Researcher: The most distinctive feature of this site is a phenylalanine exposed in a loop, with prolines and valines around it and acidic residues nearby. The target is a TonB C-terminal domain-containing protein from Burkholderiales, and the binder is a 94-residue minibinder. Here are the two starting sequences.

Target: MRHAITVLAAASLLAACQSTPPPALNTPTSAPPRTPAAIQLAASIDAYKSLVAQQIMAANAEYIFSGRLPPMLPAIVVLDLSVGPDGELKSVHVHRSRDSEASAAALAAVRRVPVFFPPAAHLMRRHARTFDFSETFLFNDQYRFQLRTLSGPQ
Starting binder: MIILYGTDEDKEFEVEIEKLPDGRYKFTLKYRNKKKKVIFSVTNENVSPSMIKKFLKRAAENLIENYGFKSGKAKIKEGDGEWEDITLESIIEQ

Predicted starting complex, target first:
């Protein structure tokens, strides 16, 4: 009877799965977080961006589309947002776009949100005046959008 | 609980401000447009007491500027109290 083998296998799997992520190859976009505090902060940032995206979608019900992304998107707009510690939108800027009508629609969609965004103080580094993040608008040919944050894996 | 309510043609809004046991606030804006068949609700929880007035001003500005409540006419009630007439402009000017 080999009852001891089951216990040893479980302990080994837990240590291997949680001890370290593999070292990331340097990519132009990002490296994975390496510490428990960095992992926790990244998760908090992702949760915050999800809440902001949900507020934008809620306030823009007549400007969104449902279902799958088209194989080729007519327009993609990347916005940079700066939010104060209490959730006030301090600035919003077009970072990347090839379509001026889509850019105007994306800016209008953010400004249409009738309330402050969620408080951001817990995400901000010491001495920072704002929490800065991006959101990507994925437009169809009717200038209705989805947000990358809520559209699932690309 | 404070409730702000207004209508304008085919549109209505409701703002709900609820004080939580820890002294922070839950701030909810609800909007309905019967003509466009649009309904939504946006909620912020854990709003600090120092910020609740700013939240209300931002909502009032947006309701006029982006949601077409041009008359600015509204009603406000606290708890089980009476409804009182108020304007969105008076909220903005505070």
């Amino acid at each position: 009877m080999r009852h001891a083998i089951t216990v040893l296998a479980a302990a080994s799997l837990l240590a291997a799965c949680q001890s370290t992520p593999p070292p990331a190859l340097n990519t132009p976009t990002s490296a994975p977080p390496r510490t428990p505090a960095a992992i926790q902060l990244a998760a908090s940032i992702d949760a915050y961006k999800s809440l902001v995206a949900q507020q934008i979608m809620a306030a823009n019900a007549e400007y969104i589309f449902s279902g799958r992304l088209p194989p080729m998107l007519p327009a993609i707009v990347v916005l940079d947002l700066s939010v104060g510690p209490d959730g006030e939108l301090k600035s919003v800027h077009v970072h990347r776009s090839r379509d001026s009508e889509a850019s105007a629609a994306a800016l209008a969609a953010v400004r249409r949100v009738p309330v402050f965004f969620p408080p951001a103080a817990h995400l901000m580094r010491r001495h920072a005046r704002t929490f800065d993040f991006s959101e990507t608008f994925l437009f169809n040919d009717q200038y209705r959008f989805q947000l990358r944050t809520l559209s699932g894996p690309q | 609980m404070i409730i702000l309510y207004g209508t304008d043609e085919d549109k209505e809004f409701e703002v709900e401000i609820e004080k939580l046991p820890d002294g922070r606030y839950k701030f909810t804006l609800k909007y309905r447009n019967k003509k466009k068949k649009v309904i939504f609700s946006v909620t912020n929880e854990n709003v600090s007491p120092s910020m609740i007035k700013k939240f209300l001003k931002r909502a009032a500005e947006n309701l006029i500027e982006n949601y077409g409540f041009k008359s600015g006419k509204a009603k406000i009630k606290e708890g089980d109290g009476e409804w009182e007439d108020i304007t969105l402009e008076s909220i903005i000017e505070q």

How does the starting binder meet that phenylalanine?

Modeller: It is the target's Phe116. The binder's Met51, Lys54, Phe55 and Arg58, all on helix 1, pack on it. Beside them, strand residues Phe40 and Val42 cover the target's Ala58, Ala59, Pro114 and Val115, and Lys36 forms a salt bridge with the target's Glu62. Structures and binding outcomes here all come out of a model; none has been measured.

Researcher: Start with Lys36, in a binder loop. True or false: K36N outperforms the parent, the best design so far, in predicted binding?

Modeller: False, it is predicted to underperform, so the starting design stays the parent. Lys36 has a salt bridge with the target's Glu62; Asn36 keeps only a hydrogen bond to it. The likely reason is charge: asparagine is neutral and cannot balance the glutamate. Binder Asn44 also loses its hydrogen bond to target Gln55.

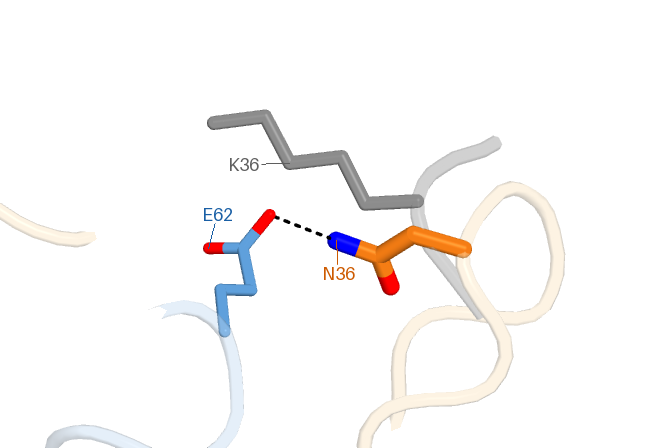
K36N in close-up, old side chain gray, new one orange, and the target's Glu62 blue. Throughout, dashed lines are the polar contacts of just the one model drawn; the description keeps to bonds found in a majority of the models.

Researcher: Next, Lys54 on helix 1, which packs on Phe116. Is K54L tolerated without loss of predicted affinity?

Modeller: No, predicted affinity drops by a large margin, and the parent is unchanged. The model finds no placement for Leu54 that can be trusted. Leucine could still offer a greasy surface to Phe116, so packing alone doesn't explain the loss. Losing a positive charge near the target's Asp86 and Glu88 may contribute.

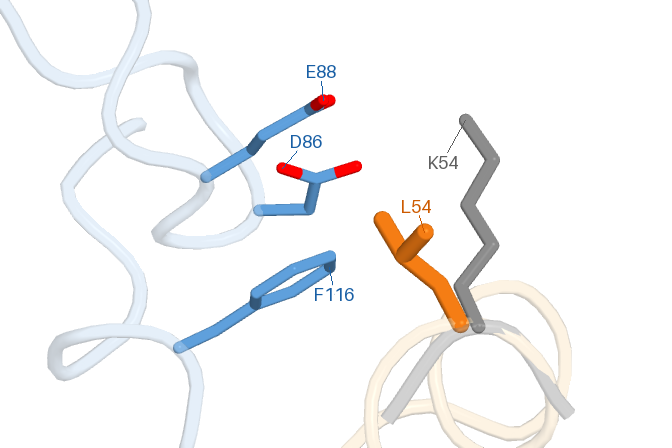
K54L laid onto the earlier design's pose, with the target's Asp86, Glu88 and Phe116.

Researcher: Now three swaps together: F40L and S41L on strand 4, and N62Y on helix 1. Can you tell me whether they improve or worsen predicted binding?

Modeller: They worsen it greatly, and the parent stays. Phe40 packs on the target's Ala58, Ala59 and Pro114, Ser41 only grazes Ala58, and Asn62 packs on Pro114 and hydrogen-bonds to the backbone of Val113. The variant has no reliable modelled pose, so new contacts can't be read. Tyrosine's bulk at position 62 is one possible problem, but the trial doesn't separate the three swaps.

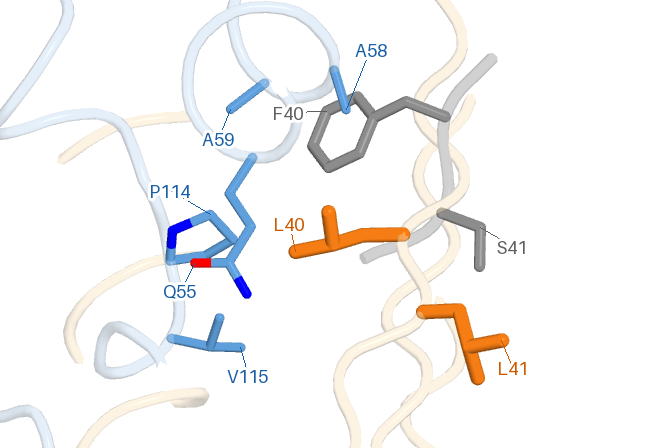
F40L and S41L laid onto the earlier design's pose, with the target's Gln55, Ala58, Ala59, Pro114 and Val115.

Researcher: Keep F40L, but pair it with R58K and N62P, both on helix 1. State whether this set is favourable or unfavourable for predicted binding.

Modeller: Neither; it looks neutral, and the parent is kept. Leu40 still covers Ala58 and Ala59 but loses Pro114. Lys58 keeps Arg58's hydrogen bond to the Val113 backbone and its packing on Val115 and Phe116, and adds Pro114. Pro62 keeps Pro114 but loses the hydrogen bond to Val113, as expected of a side chain with no polar group. The pose shifts: Lys54 gains a salt bridge with Glu88 and Asn66 packs on Arg112, while Val42 and Asn44 both let go of Gln55. Gains and losses may roughly cancel.

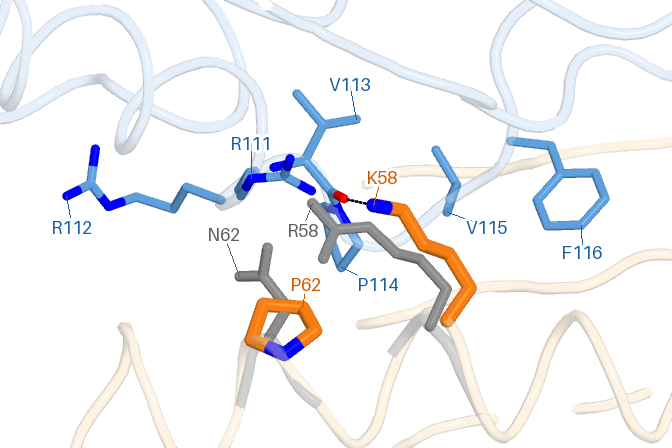
R58K and N62P, with the old binder laid onto the new pose and the target's Arg111, Arg112, Val113, Pro114, Val115 and Phe116.

Researcher: Another set: R24K on strand 3, F40I on strand 4 and M51L on helix 1. True or false: it outperforms the parent in predicted binding?

Modeller: True, it is predicted to outperform it by a wide margin, and it becomes the new parent. Residue 24 has no steady target contact before or after. Leu51 keeps Met51's packing on Asp86 and Phe116. Ile40 holds Ala58, Ala59 and Pro114 and adds Gln55 and Val115, so a compact greasy side chain may suit this patch. The pose also shifts: Asn44 trades Gln55 for the backbone of Asp86 and packing on Pro119, Val42 trades Gln55 for Pro118, and Phe27 leaves Val115. The credit belongs to the set, not to any one swap.

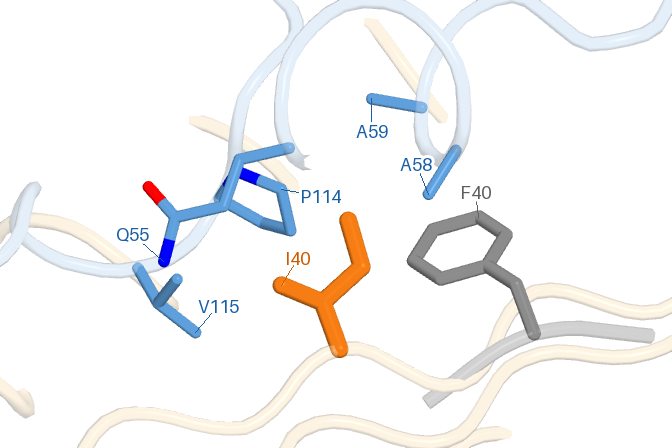
F40I, with the old binder laid onto the new pose and the target's Gln55, Ala58, Ala59, Pro114 and Val115.

Researcher: In this parent, helix residue Arg58 packs on Phe116 and hydrogen-bonds to the backbone of Val113. Is R58Y tolerated without loss of predicted affinity?

Modeller: Yes, and predicted affinity even improves, plainly so; R58Y joins the parent. Tyr58 gives up the hydrogen bond but packs on Pro114, Val115 and Phe116. An uncharged aromatic ring probably suits this nonpolar surface better than arginine does.

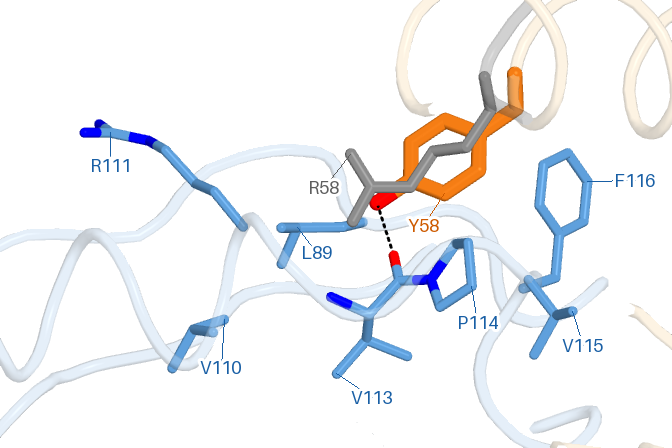
R58Y in close-up, with the target's Leu89, Val110, Arg111, Val113, Pro114, Val115 and Phe116.

Researcher: Take T43I and N44R on strand 4 with A59V on helix 1. Can you tell me whether they improve or worsen predicted binding?

Modeller: They worsen it, by a large margin, so the parent stands. Ile43 moves from the edge of Pro119 to the edge of the target's Ile39. Arg44 keeps Asn44's contacts with the Asp86 backbone and Pro119, and adds a salt bridge with Asp86. Val59 packs on Val115, where Ala59 only brushed Pro114. Yet the pose shifts, Ile40 loses Ala58, and Val42 loses Val115 and Pro118. That lost greasy packing may outweigh the new salt bridge.

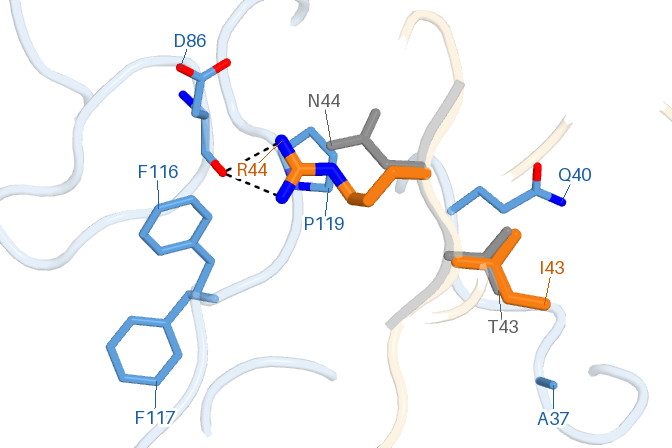
N44R and T43I, with the old binder laid onto the new pose and the target's Ala37, Gln40, Asp86, Phe116, Phe117 and Pro119.

Researcher: Back to the loop and its salt bridge with Glu62. State whether K36P is favourable or unfavourable for predicted binding.

Modeller: Unfavourable, and strongly so; the parent is unchanged. Proline has no charge to offer Glu62, which probably matters here. The modelled pose is too uncertain to show what replaces the salt bridge.

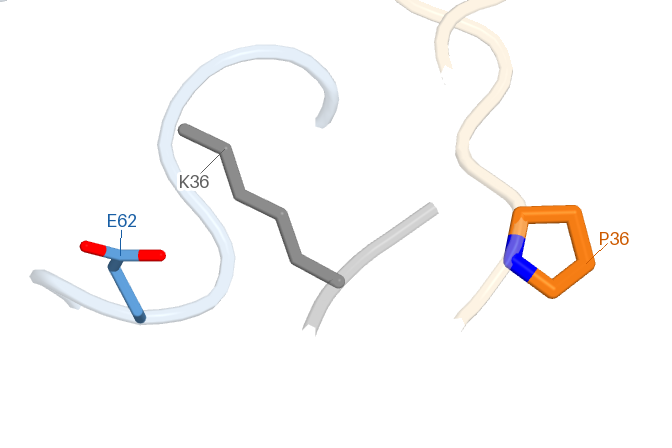
K36P laid onto the earlier design's pose, with the target's Glu62.

Researcher: What about K36Y with V38M on strand 4 and N66L on helix 1? True or false: the set outperforms the parent in predicted binding?

Modeller: False, it is predicted to fall far short, and the parent remains. The binder is modelled in a different pose. Tyr36 packs on Pro71 instead of pairing with Glu62. Met38 grazes Met72, where Val38 touched Ala58 and Ala59 lightly. Asn66 gives up its hydrogen bond to the Arg111 backbone; Leu66 packs on Leu138 and Pro153, and its own backbone hydrogen-bonds to Arg148. Losing the charge at 36 may help dislodge the binder, but the swaps aren't separated.

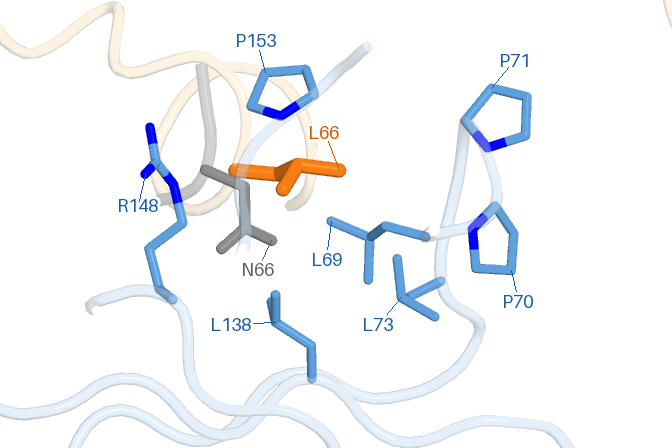
N66L, with the old binder laid onto the new pose and the target's Leu69, Pro70, Pro71, Leu73, Leu138, Arg148 and Pro153.

Researcher: Strand residue Asn44 can be tested by itself. Is N44R tolerated without loss of predicted affinity?

Modeller: No, predicted affinity falls, and Asn44 stays in the parent. Asn44 hydrogen-bonds to the Asp86 backbone and packs on Pro119. Arg44, in a different pose, packs on Val115 and Pro118 and hydrogen-bonds to the Phe116 backbone. Arginine's greater size may be what the original arrangement cannot absorb.

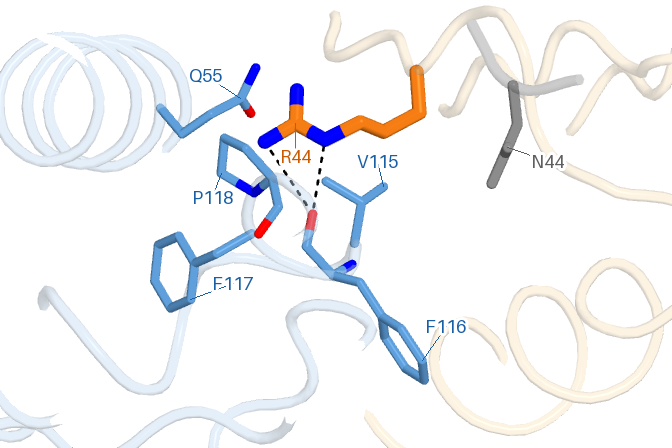
N44R, with the old binder laid onto the new pose and the target's Gln55, Val115, Phe116, Phe117 and Pro118.

Researcher: Now L29A on strand 3 with N62D and Y67F on helix 1. Can you tell me whether they improve or worsen predicted binding?

Modeller: They worsen it severely, and the parent holds. Leu29 packs on Pro114. Asn62 packs there too and hydrogen-bonds to the backbones of Arg111 and Val113. Tyr67 packs on Arg112 and Pro114 and hydrogen-bonds to the Arg112 backbone. Phenylalanine lacks the hydroxyl needed for that last bond, a plausible part of the loss. No dependable pose emerges, and the shares can't be divided.

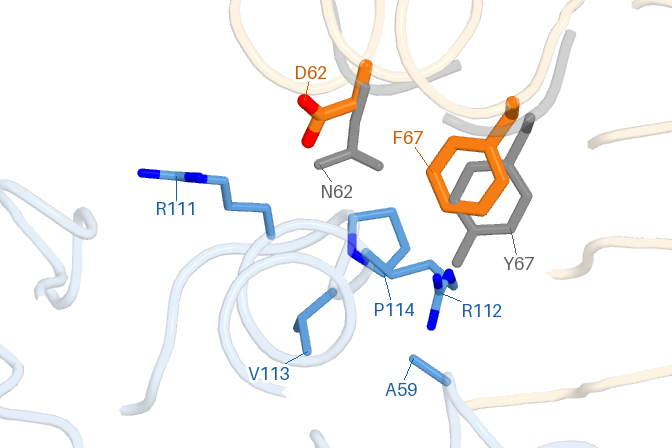
Y67F and N62D laid onto the earlier design's pose, with the target's Ala59, Arg111, Arg112, Val113 and Pro114.

Researcher: Try V42M on strand 4 with Y58L and N62E on helix 1. State whether the set is favourable or unfavourable for predicted binding.

Modeller: Unfavourable, again by a large margin; the parent stays. Val42 packs on Val115 and Pro118, Tyr58 on Pro114, Val115 and Phe116, and Asn62 keeps its backbone hydrogen bonds. Leu58 loses the aromatic ring, which may hurt, but three swaps are mixed and the model settles on no clear pose.

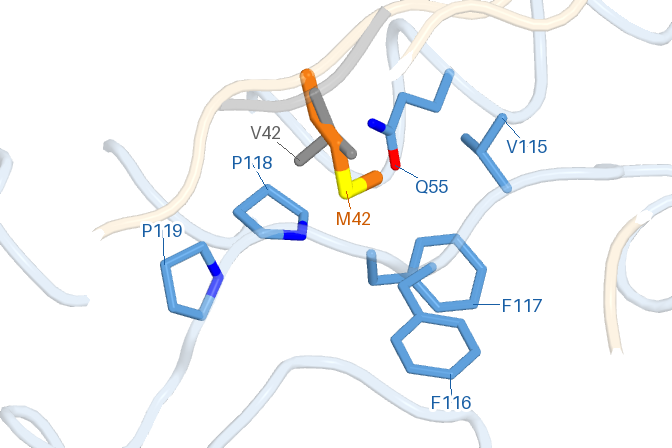
V42M laid onto the earlier design's pose, with the target's Gln55, Val115, Phe116, Phe117, Pro118 and Pro119.

Researcher: Consider L29N on strand 3, I40V on strand 4 and E45Y in a loop. True or false: they outperform the parent in predicted binding?

Modeller: False, they are predicted to underperform badly, and the parent is kept. Asn29 still packs on Pro114, and residue 45 has no steady contact either way. Val40 reaches only Ala59, whereas Ile40 also covers Gln55, Ala58, Pro114 and Val115. Valine's smaller size may cost coverage, though the whole pose differs and the swaps come together.

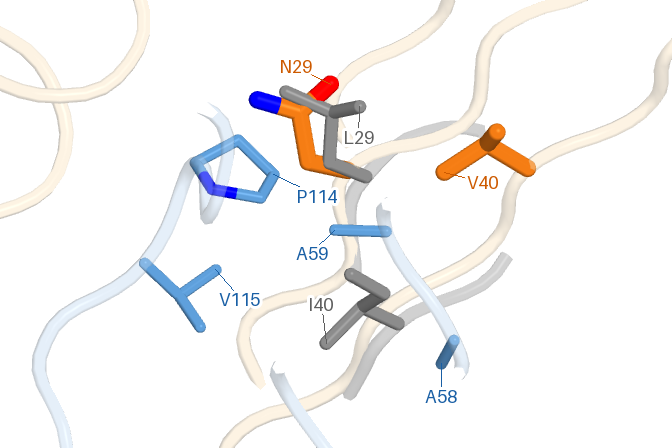
I40V and L29N, with the old binder laid onto the new pose and the target's Ala58, Ala59, Pro114 and Val115.

Researcher: Strand residue Thr43 barely meets Pro119. Is T43I alone tolerated without loss of predicted affinity?

Modeller: Yes, tolerated with predicted affinity about unchanged, so the parent isn't replaced. Ile43 packs on the target's Ile39, greasy against greasy, but the pose shifts and Val42 loses Val115. One contact may offset the other.

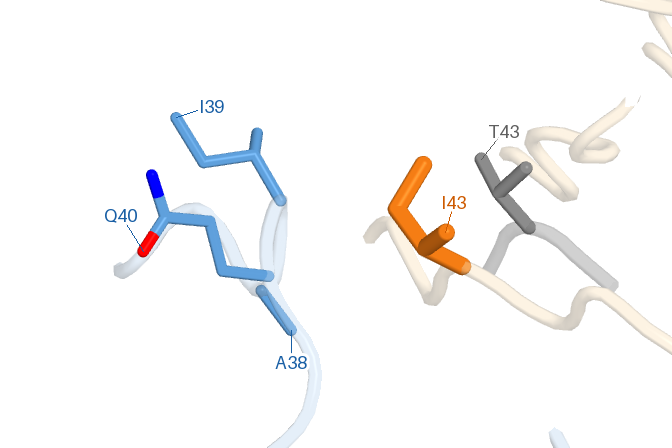
T43I in close-up, with the target's Ala38, Ile39 and Gln40.

Researcher: Leu51 packs on Asp86 and Phe116 from helix 1. Can you tell me whether L51P improves or worsens predicted binding?

Modeller: It worsens it, and Leu51 remains in the parent. Pro51 has no steady target contact, and the pose is different. Proline fits poorly within most helices, so local disruption is a reasonable inference.

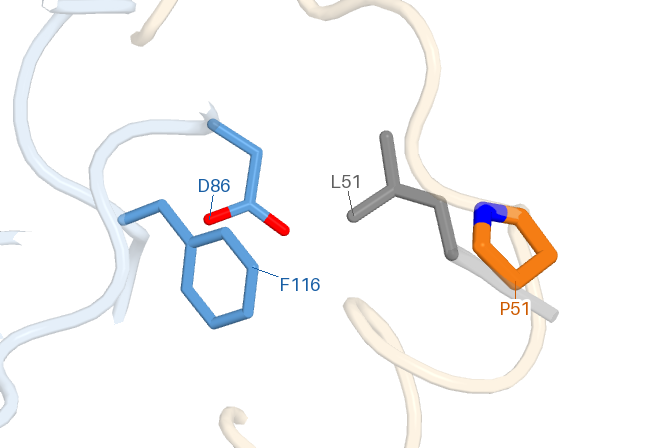
L51P in close-up, with the target's Asp86 and Phe116.

Researcher: The loop swap K36Y appears earlier in a set. By itself, is it favourable or unfavourable for predicted binding?

Modeller: Unfavourable, by a large margin, and the parent keeps Lys36. Tyrosine is aromatic but uncharged, so it can't replace the salt bridge with Glu62. No trustworthy pose shows where it goes.

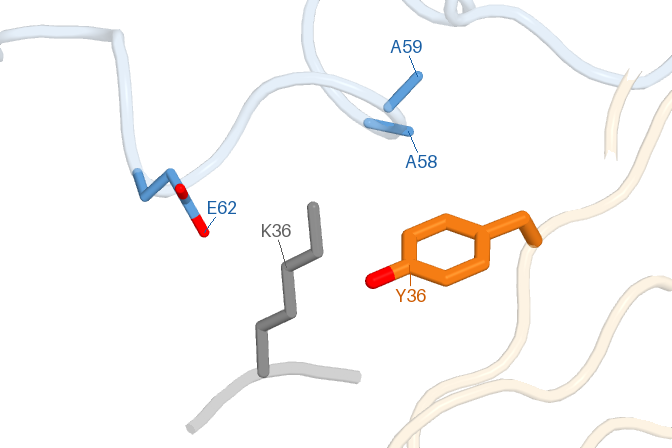
K36Y laid onto the earlier design's pose, with the target's Ala58, Ala59 and Glu62.

Researcher: Then I39N and I40T on strand 4, with F55Y on helix 1. True or false: the set outperforms the parent in predicted binding?

Modeller: False, it is predicted to do far worse, and the parent stays. Binder Ile39 only skims Ala58, and Asn39 has no steady contact. Thr40 keeps Ala58 alone from Ile40's broad patch, perhaps because it is smaller and more polar. Tyr55 swaps Val115 for Phe116 and a hydrogen bond to the Asp86 backbone. The pose shifts too: Phe27 regains Val115, Val42 trades Pro118 for Gln55, Thr43's backbone hydrogen-bonds to Gln55, and Asn44 loses Asp86 and Pro119. No single swap can take the blame.

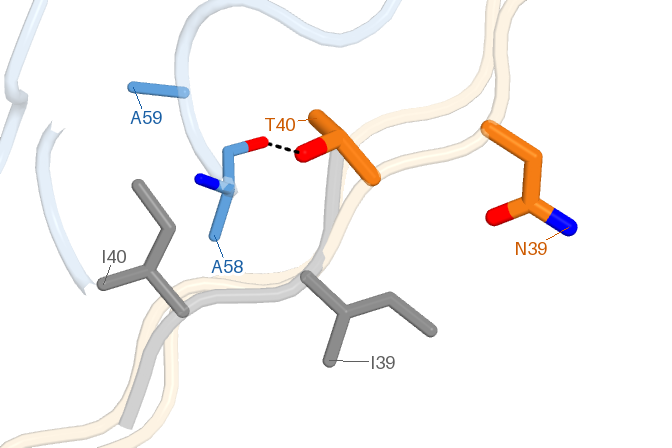
I40T and I39N, with the old binder laid onto the new pose and the target's Ala58 and Ala59.

Researcher: Finally, E45I in a loop with L51Y and N66D on helix 1. Is the set tolerated without loss of predicted affinity?

Modeller: No, predicted affinity is lost by a wide margin, and the parent is retained. Glu45 has no steady contact, Leu51 packs on Asp86 and Phe116, and Asn66 hydrogen-bonds to the Arg111 backbone. Tyrosine's bulk could disturb the Leu51 packing, but the model gives no firm pose, and the contacts don't show which swap matters.

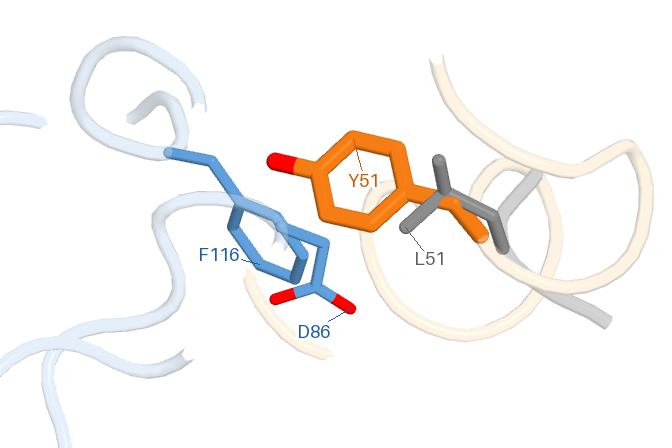
L51Y laid onto the earlier design's pose, with the target's Asp86 and Phe116.

Researcher: Which design is best overall?

Modeller: The parent carrying R24K, F40I, M51L and R58Y, predicted to bind far better than the starting design.

Final binder: MIILYGTDEDKEFEVEIEKLPDGKYKFTLKYRNKKKKVIISVTNENVSPSLIKKFLKYAAENLIENYGFKSGKAKIKEGDGEWEDITLESIIEQ

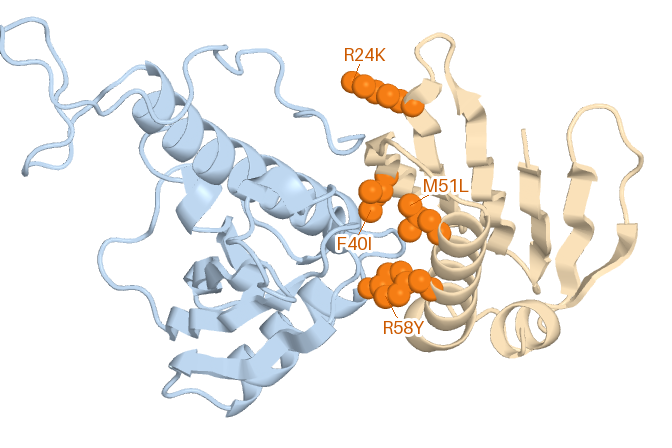
The whole final complex, target pale blue and binder pale orange, with side chains that differ from the start as orange spheres.

Researcher: So what does this target want from a binder?

Modeller: The predictions favor a positive charge at position 36, facing Glu62: asparagine, proline and tyrosine each lose ground there as single swaps. They also favor lysine over leucine at 54, where the final model shows packing on Phe116 and a salt bridge with Glu88, despite Lys90 close by.

Around Pro114, Val115 and Phe116, they favor an aromatic side chain at 58; tyrosine beats arginine in a direct comparison. At 40, isoleucine has the broadest contacts, over Gln55, Ala58, Ala59, Pro114 and Val115. Leucine, valine and threonine there never appear in an improved set, but none is tested alone. At 51, leucine works and proline should be avoided; tyrosine is doubtful, having failed only in a set.

Asparagine at 44 is preferred to arginine, contacting the Asp86 backbone and Pro119. Position 43 tolerates threonine or isoleucine. Keeping Asn62, Asn66 and Tyr67, which hydrogen-bond to the backbone along Arg111 to Val113, is the cautious choice. Their replacements mostly sit in failing sets, yet N62P belongs to a set that ties, so the Asn62 bond isn't shown to be essential. Leu29 and Val42 add greasy packing worth keeping, with the same caution: their swaps are never isolated.